Client: The target is YgiN, a quinol monooxygenase from Pseudomonadota, and the binder is an antibody Fv.

The target sequence: MYAVVVTFQIVPGKMGAFLPLMRENAATSQRQEDGCHRFDICTDPAHPNEVFLYELYSNRAAFDLHLTSDHFKEFDTQTTQMIAAKSVRTFQDVTT

The starting design: VH: QITLKESGPTLVKPTQTLTLTCTFSGFSDSDDVVGYSWIRQPPGKALEWLASIINERFQFYNPSLKSRLTVTKDTSKNQVVLTMTNMDPVDTATYYCARSHHQLVDYWGQGTLVTVSS VL: DIQMTQSPSSLSTSVGDRVTITCRASQDLLLFLAWYQQKPGKAPKLLIYDMSKLQSGVASRFSGSGSGTDFTFTISSLQPEDVATYFCQQAVTDEPTFGQGTKLEIK

Co-folded model of the target and the binder:
């Protein structure tokens, strides 16, 4: 298993537009990608501009396929002006 | 023409607080995802990122220096201000202001040399 | 933080030669790597972003490639104006880090 952890800082006032797009990307990824096993979207009222993702893939190649997908590319285009900052970490050893 | 200009003292004594101002012009500062970064380069050494600020609200700091750094932005003056406390001779460096977008630094100021000595 | 190690630390070669500089990261950067040129007495200039994309106005003799933790910067035919120090930078996190630099000189 290959894990991808993403933290976003969302432009103030853009969270309401961002979350529906992120939910659609997550649902489509889990439905259409055989290699996407989990896609959690975490928010916390104490940090109203922060979004945390936990994504789980079969391997690095499955994640690379996600990045080339039409639903990810559409999400990326629609959200680039909503994301103030983004941080990505990856893990090659996942115990489930 | 995009410009970023660093201003402030060029000589600081140990323990003093450094305040540097970056004045920017030649582009619209209305993009909510455009950021400004402070990056330093000690003589003959690697670049070291210090701090970034995006839309006055999001500040990011180098974890090893975080207790000494404050970055603020005054959009009405087109200025970004870095404050660094408790200066030491090892902090002698050229300090750059830079424009950034999603951690990519696309324009740099000319830099200002700050010497820390007794 | 993410450590960036460049190789070599300095290089001396002839006009027209192919130049290769490498950058190794302590973790996977995906595609989020940039290359900068810093000429003596000047501020750095962005050459390459997203590993292989050429910044506007940058000469086509500059290129980048790589994957994961290993990245390569190439000058296909060295010109006299390319005398500079070259740095890699990771942009995968909101805490960017730079390689130590590679000083390029002409014999």
């Amino acid at each position: 298993m290959y894990a991808v952890v993403v933290t976003f800082q969302i432009v103030p006032g853009k969270m309401g537009a961002f979350l529906p797009l992120m939910r659609e990307n997550a649902a489509t990824s889990q439905r259409q990608e055989d290699g996407c096993h989990r896609f959690d979207i975490c928010t916390d009222p104490a940090h109203p501009n922060e979004v945390f993702l936990y994504e789980l893939y079969s391997n690095r190649a499955a994640f690379d396929l996600h990045l080339t997908s039409d639903h990810f590319k559409e999400f990326d285009t629609q959200t680039t002006q909503m994301i103030a900052a983004k941080s990505v970490r990856t893990f090659q050893d996942v115990t489930t | 023409q995009i410009t970023l200009k660093e201003s402030g003292p060029t000589l600081v004594k140990p323990t003093q607080t450094l305040t540097l101002t970056c004045t920017f012009s030649g582009f619209s500062d209305s993009d909510d995802v455009v950021g400004y970064s402070w990056i330093r380069q000690p003589p003959g050494k690697a670049l070291e990122w210090l701090a970034s600020i995006i839309n006055e609200r999001f500040q990011f700091y180098n974890p090893s220096l975080k207790s000494r750094l404050t970055v603020t932005k005054d959009t009405s003056k087109n200025q970004v201000v870095l404050t660094m406390t408790n200066m030491d001779p090892v902090d002698t460096a050229t300090y750059y202001c830079a424009r950034s977008h999603h951690q990519l630094v696309d324009y740099w100021g000319q830099g200002t040399l700050v010497t820390v000595s007794s | 933080d993410i450590q960036m190690t460049q190789s070599p630390s300095s290089l001396s070669t002839s006009v027209g030669d192919r130049v290769t500089i490498t950058c190794r990261a302590s973790q996977d950067l995906l595609l989020f790597l940039a290359w900068y040129q810093q000429k003596p007495g000047k501020a750095p200039k962005l050459l390459i972003y997203d590993m292989s994309k050429l910044q506007s106005g940058v000469a086509s003799r500059f290129s980048g490639s790589g994957s994961g933790t290993d990245f390569t910067f190439t000058i296909s035919s060295l010109q006299p104006e390319d005398v500079a120090t070259y740095f890699c930078q990771q942009a995968v996190t909101d805490e960017p880090t730079f390689g130590q630099g590679t000083k390029l000189e002409i014999k």

What is the site like?

Consultant: It centres on the target's strand from Ala84 to Thr90. The heavy chain covers the Ala84 end and the nearby stretch from Gln9 to Pro12, while the light chain meets Val88, Tyr2 and the helical residues Arg60 and Phe63. Numbering is sequential along each chain and follows no antibody scheme. All the structures and outcomes here are computed predictions, judged at the interface rather than measured.

Client: What happens in the first trial, heavy F58K + F60R?

Consultant: The variant is a far poorer predicted binder, so the starting design remains the parent sequence. In its CDR-H2, heavy Phe58 lies across the target's Gln9 to Pro12, Asn49 and Ala84, and heavy Phe60 meets Gln9 and Ala85. With both replaced, the antibody cannot be placed reliably. Flexible, charged side chains probably cover this patch less well than flat rings, though neither substitution is tested alone.

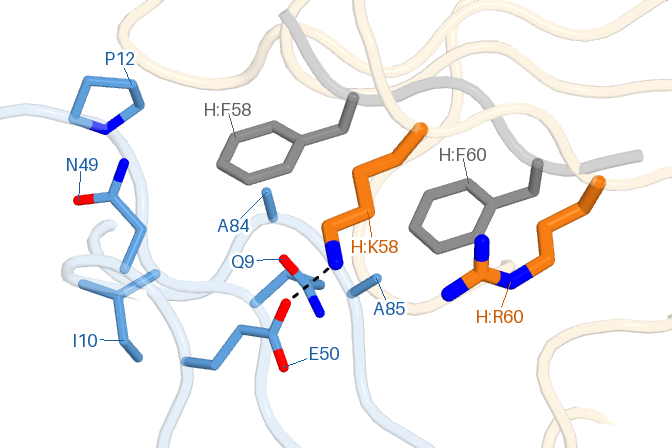
Heavy F58K + F60R near the target's Gln9, Pro12, Ala84 and Ala85, with old side chains gray, new ones orange and target residues blue. Here and below, any dashes link polar atoms that lie close in one sampled model; the discussion ignores those that don't recur across predictions.

Client: What about light V92I?

Consultant: It gives a better predicted binder and becomes the parent sequence. Valine and isoleucine at this CDR-L3 position both form a backbone-to-backbone hydrogen bond with the target's Val88 and rest against it. Light Leu30 also gains contact with the target's Arg60. The extra carbon may fill the space more snugly while keeping the beta branching that suits an extended backbone.

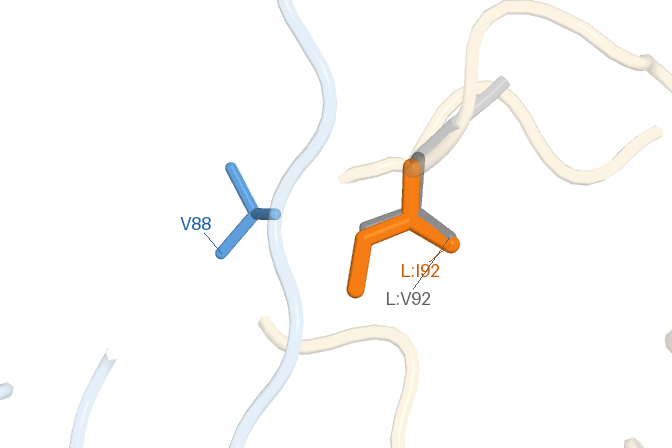
Light V92I beside the target's Val88.

Client: And heavy Q103N + light L30I?

Consultant: This is a better predicted binder, and both substitutions carry forward. In CDR-H3, heavy Asn103 keeps glutamine's hydrogen bond to the target's Lys86 backbone using a shorter side chain. In CDR-L1, light Ile30 retains leucine's contacts with the target's Phe63 and Thr90, and trades packing against Arg60 for a backbone hydrogen bond to it. Heavy His102 also settles against the target's Ile83. Either substitution could be responsible for the gain.

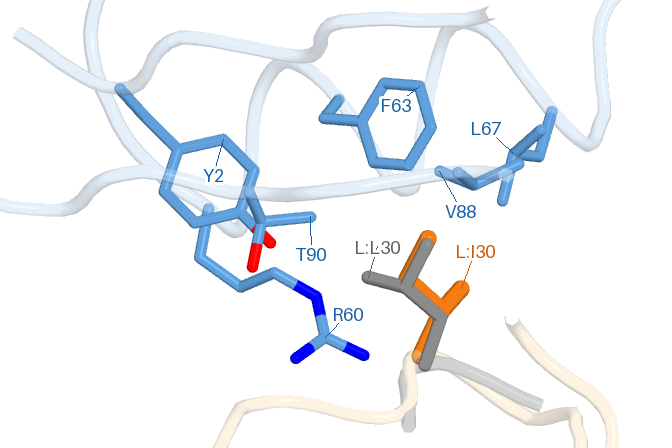
Light L30I among the target's Arg60, Phe63 and Thr90.

Client: How does heavy V33Y + light D28T fare?

Consultant: It is a much poorer predicted binder and is dropped. In the parent sequence, heavy Val33 of CDR-H1 fits against the target's Gln81 and Ile83, while light Asp28 of CDR-L1 hydrogen bonds to Tyr2 and forms a salt bridge with Arg60. The variant has no dependable placement. Tyrosine may crowd its neighbours, and threonine lacks the charge for a salt bridge.

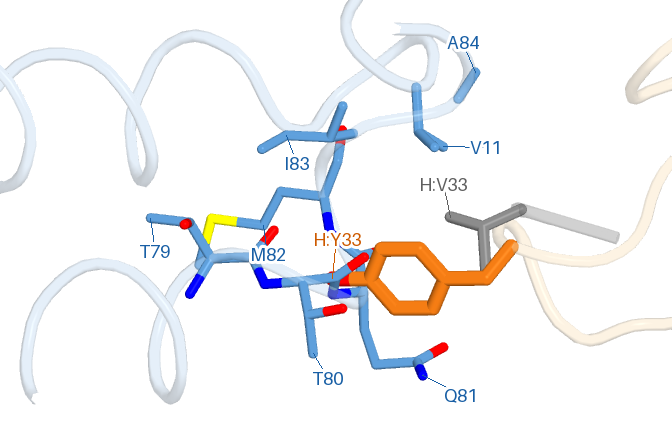
Heavy V33Y, laid onto the earlier design's pose, near the target's Gln81 and Ile83.

Client: What does light I30N + I92P do?

Consultant: It makes a far poorer predicted binder, whose position on the target is uncertain. Asparagine puts a polar group where light Ile30 meets the target's Phe63 and Thr90. Proline has no backbone amide hydrogen and restricts the loop, which could disturb the pairing of light residue 92 with the target's Val88.

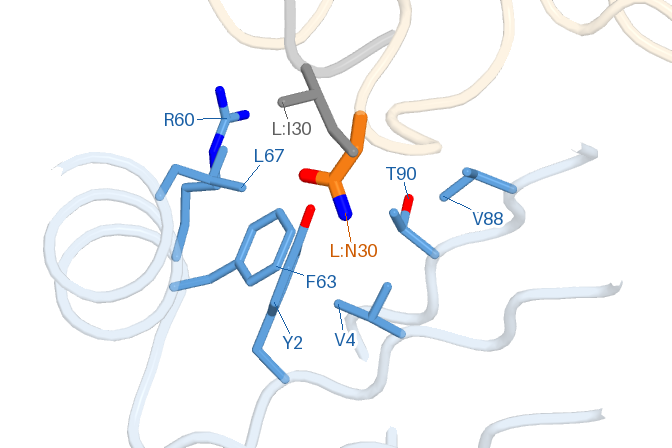
Light I30N, overlaid on the earlier design's pose, near the target's Arg60, Phe63 and Thr90.

Client: And light D28G by itself?

Consultant: That alone yields a far poorer predicted binder, with no trustworthy model of the complex. Glycine removes the carboxylate that engages the target's Tyr2 and Arg60, and may loosen the loop too. I infer that light Asp28 is an anchor, which also fits the result with threonine there.

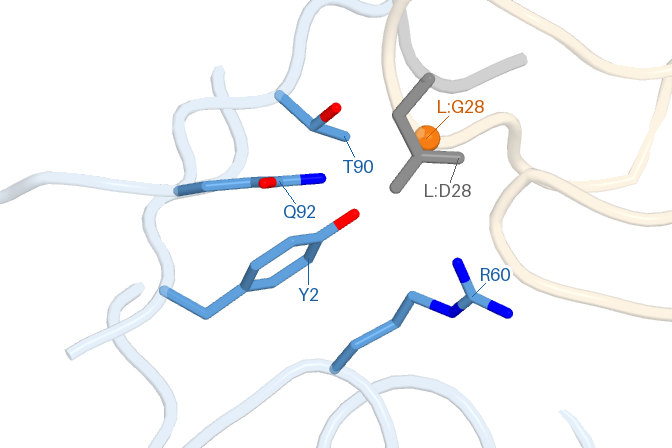
Light D28G near the target's Tyr2 and Arg60.

Client: What comes of heavy F60L + light I92L?

Consultant: A poorer predicted binder, so the parent sequence stands. Light Leu92 keeps isoleucine's interactions with the target's Val88, but heavy Leu60 loses the ring's contact with Ala85 and finds no lasting replacement. The antibody shifts: heavy Asn55 meets the target's Pro12 as heavy Arg57 and Phe58 leave it, and heavy Val33 leaves Gln81. The missing ring is a plausible cause, but the light substitution may contribute.

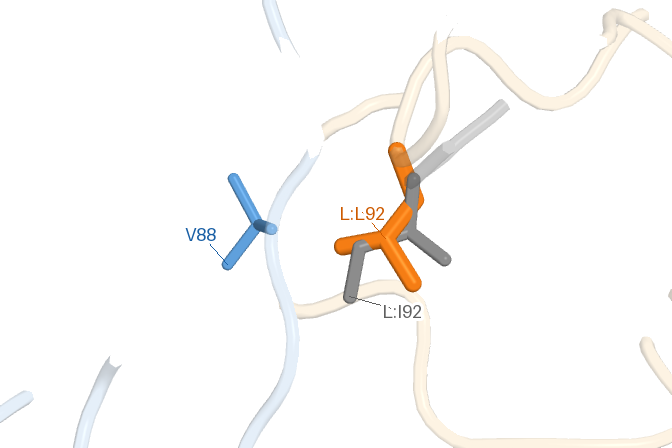
Light I92L next to the target's Val88.

Client: How about heavy N103V + light F32P?

Consultant: The pair is a much poorer predicted binder and cannot be positioned with confidence. Valine's side chain cannot replace the hydrogen bond from heavy Asn103 to the target's Lys86 backbone. Light Phe32 only grazes that lysine, but proline could reshape CDR-L1. The two effects cannot be separated.

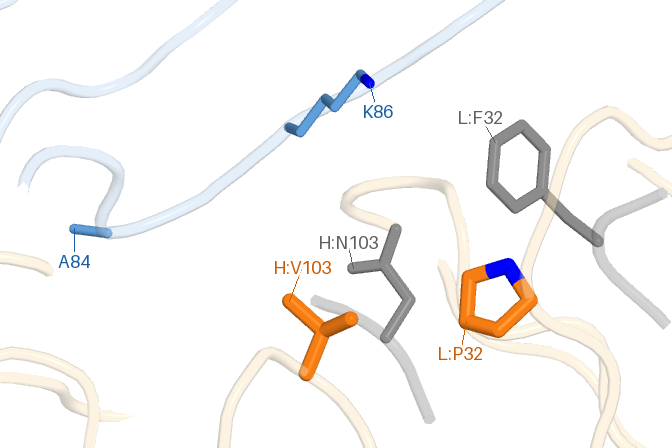
Heavy N103V + light F32P near the target's Ala84 and Lys86.

Client: What is the outcome for heavy D31T?

Consultant: It is a poorer predicted binder. Aspartate and threonine at this CDR-H1 position both just brush the target's Gln81. Elsewhere, heavy His102 stops resting against the target's Ile83, but the contacts offer no clear explanation.

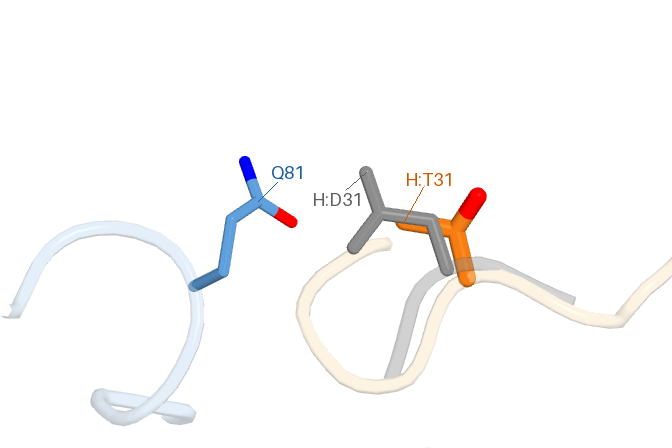
Heavy D31T beside the target's Gln81.

Client: And for light D28E + I30M?

Consultant: The result is a far poorer predicted binder. Light Glu28 keeps the bonds to the target's Tyr2 and Arg60, adding packing against Tyr2 and a hydrogen bond to Gln92. Light Met30 still meets the target's Phe63 and reaches Val88, but gives up Thr90 and the backbone hydrogen bond to Arg60. Those losses, or the cost of ordering longer side chains, may outweigh the new contacts.

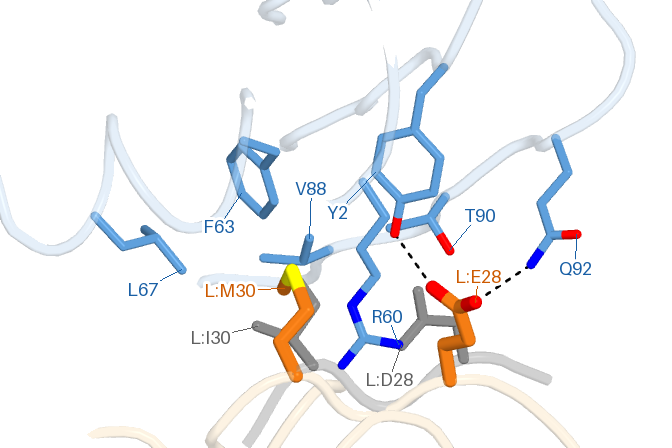
Light D28E + I30M among the target's Tyr2, Arg60, Phe63, Thr90 and Gln92.

Client: Where does heavy N55Q lead?

Consultant: To a poorer predicted binder. Either amide at this CDR-H2 position only skims the target's Val11, Pro12 and Ala84. However, heavy Phe58 loses its packing against the target's Asn49, as does heavy His102 against Ile83. The added length may nudge the surrounding loops without gaining anything itself.

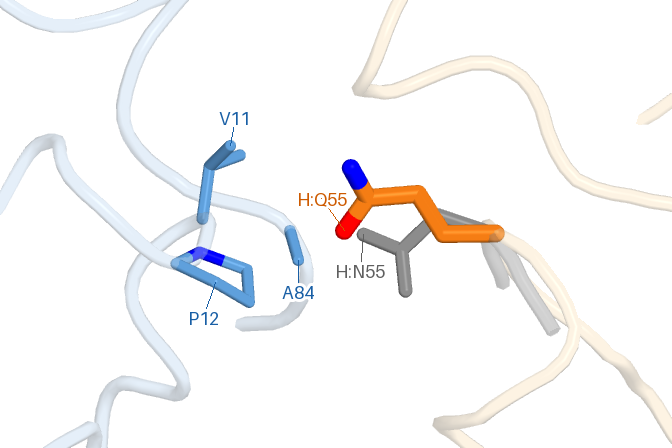
Heavy N55Q near the target's Val11, Pro12 and Ala84.

Client: What about heavy I54F?

Consultant: It is a far poorer predicted binder. Like isoleucine, phenylalanine at this CDR-H2 position sits against the target's Ala84, but heavy Phe58 loses Gln9 and Ala84, and heavy Arg57 loses Pro12. New contacts from light Phe32 to the target's Lys86 and light Asp94 to Ser87 do not compensate. The bulky ring probably displaces its own loop neighbours.

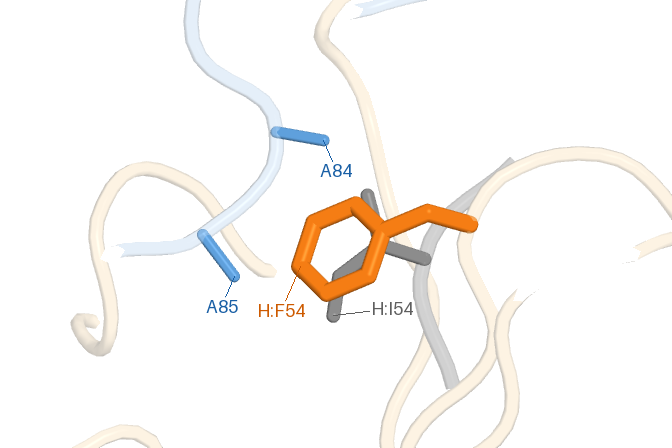
Heavy I54F by the target's Ala84 and Ala85.

Client: How does heavy D32N + light I92V turn out?

Consultant: As a much poorer predicted binder. Heavy residue 32, in CDR-H1, still touches the target's Val11, and light residue 92 still pairs with Val88, so the contacts do not explain it. Returning to valine undoes an earlier gain, and losing the aspartate's charge may add to that.

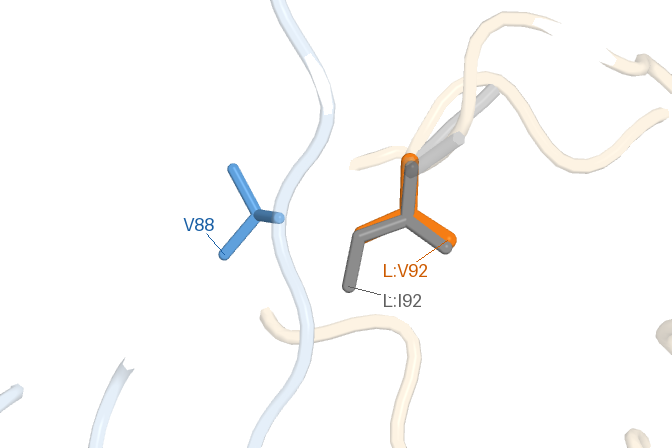
Light I92V alongside the target's Val88.

Client: And heavy I54V + F60Y?

Consultant: Together they make a poorer predicted binder. Heavy Val54 and Tyr60 preserve the contacts with the target's Ala84 and Ala85, respectively. Heavy His102 even gains the target's Thr80, and light Asp94 a backbone hydrogen bond to Ser87. Nothing there accounts for the decline, though a smaller side chain or an added hydroxyl might suit the alanines less well.

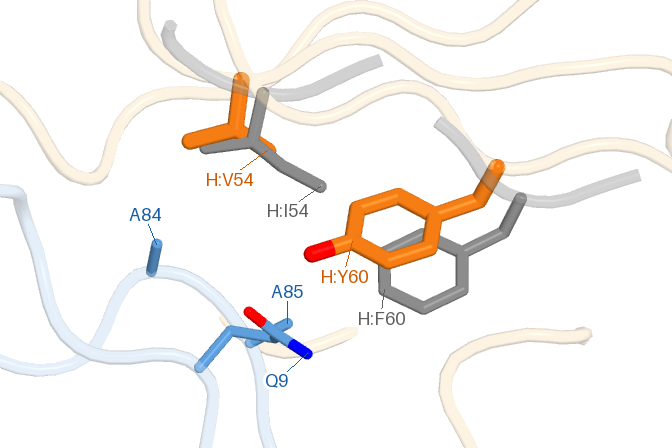
Heavy I54V + F60Y near the target's Gln9, Ala84 and Ala85.

Client: What happens with heavy I54N + N103T?

Consultant: This variant is a far poorer predicted binder, with no reliable arrangement on the target. Asparagine puts a polar amide where heavy Ile54 covers the target's Ala84, and threonine may be too short to reach the Lys86 backbone as heavy Asn103 does. Either could be the cause.

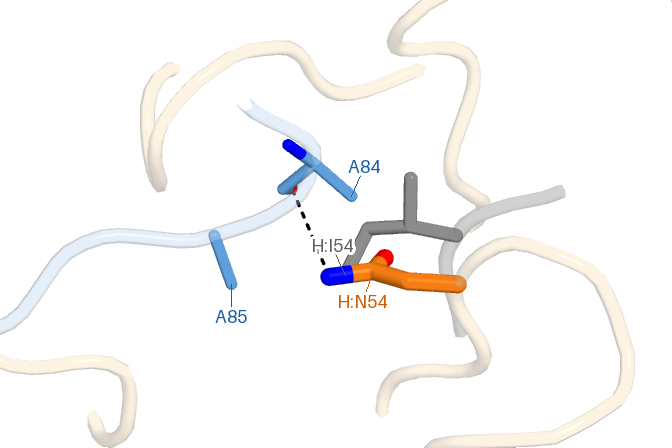
Heavy I54N near the target's Ala84 and Ala85.

Client: How about heavy N55F + light T93H?

Consultant: It comes out a much poorer predicted binder. Both positions go from glancing to firmer contact: heavy Phe55 lies against the target's Val11, Pro12 and Ala84, and light His93, in CDR-L3, hydrogen bonds to the Val88 backbone. Heavy His102 also gains the target's Thr80, and light Phe32 gains Val88. Yet heavy Asp32 loses Val11, and heavy Arg57 and Phe58 lose Pro12, so the new ring may be taking surface its neighbours use better.

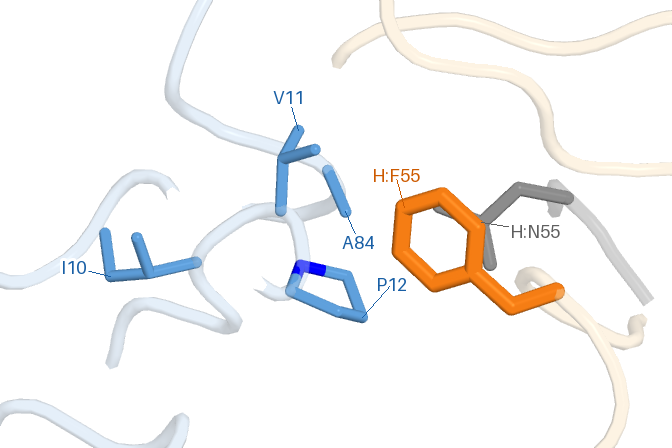
Heavy N55F by the target's Val11, Pro12 and Ala84.

Client: What does light L31Y + D94T do?

Consultant: It produces a better predicted binder and becomes the parent sequence. In CDR-L1, light Leu31 has no consistent partner, whereas tyrosine reaches the target's Leu67. In CDR-L3, light Asp94 only brushes the target's Lys86 and Ser87, whereas Thr94 makes a backbone hydrogen bond to Ser87. Light Asp28 also gains a hydrogen bond to the target's Thr90. The pair seems to extend the interface without displacing anything, though neither substitution can take sole credit.

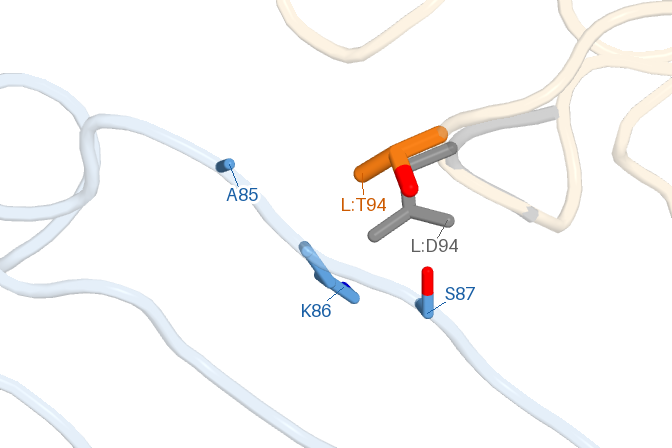
Light D94T near the target's Lys86 and Ser87.

Client: And heavy H102Q?

Consultant: Predicted binding is about the same, and the parent sequence is kept. Heavy His102, in CDR-H3, rests against the target's Ile83 and hydrogen bonds to its backbone, while glutamine makes only faint contact with Thr80, Ile83 and Lys86. The histidine's interactions therefore appear to contribute little.

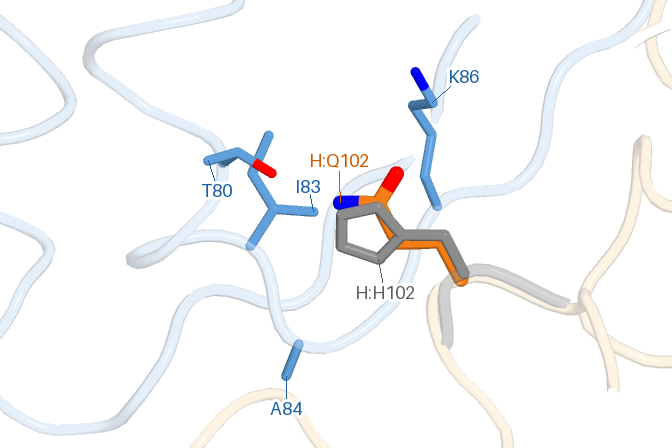
Heavy H102Q near the target's Thr80, Ile83 and Lys86.

Client: Which design is best overall?

Consultant: The one carrying heavy Q103N and light L30I + L31Y + V92I + D94T. It is a far better predicted binder than the start, and its interface is modelled with confidence.

Its sequence: VH: QITLKESGPTLVKPTQTLTLTCTFSGFSDSDDVVGYSWIRQPPGKALEWLASIINERFQFYNPSLKSRLTVTKDTSKNQVVLTMTNMDPVDTATYYCARSHHNLVDYWGQGTLVTVSS VL: DIQMTQSPSSLSTSVGDRVTITCRASQDLIYFLAWYQQKPGKAPKLLIYDMSKLQSGVASRFSGSGSGTDFTFTISSLQPEDVATYFCQQAITTEPTFGQGTKLEIK

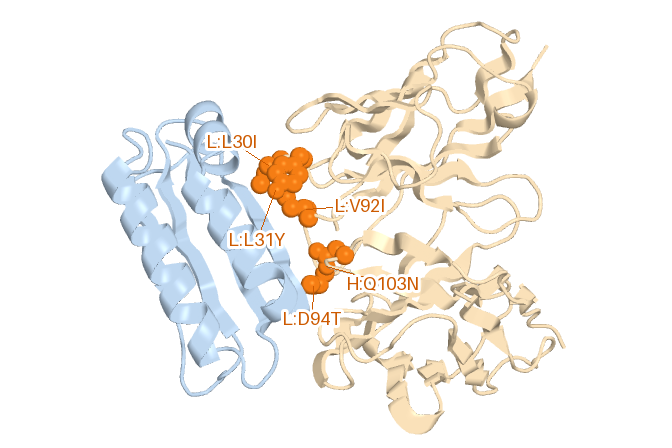
The whole final complex, with the target pale blue, the binder pale orange and side chains that differ from the start as orange spheres.

Client: So what does this target want from a binder?

Consultant: On the light chain, the predictions favor aspartate at 28 facing the target's Tyr2 and Arg60, isoleucine at 30 against Phe63 and Thr90, and isoleucine at 92 paired with Val88. Light Tyr31 and Thr94, favored as a pair, extend the interface to the target's Leu67 and Ser87.

On the heavy chain, they favor phenylalanines at 58 and 60 over the target's Pro12, Ala84 and Ala85, a medium-sized hydrophobic isoleucine at 54, and a short amide at 103 for the Lys86 backbone. Heavy 102 tolerates glutamine, while heavy Asp31 and Asp32 are best left alone.

The predictions argue against removing the light Asp28 carboxylate or enlarging heavy 54 or 55. On the evidence of paired substitutions only, they also disfavor prolines in the contacting light loops and positive charges in place of the heavy phenylalanines. Added contacts alone do not ensure better predicted binding, especially when established ones are lost in exchange.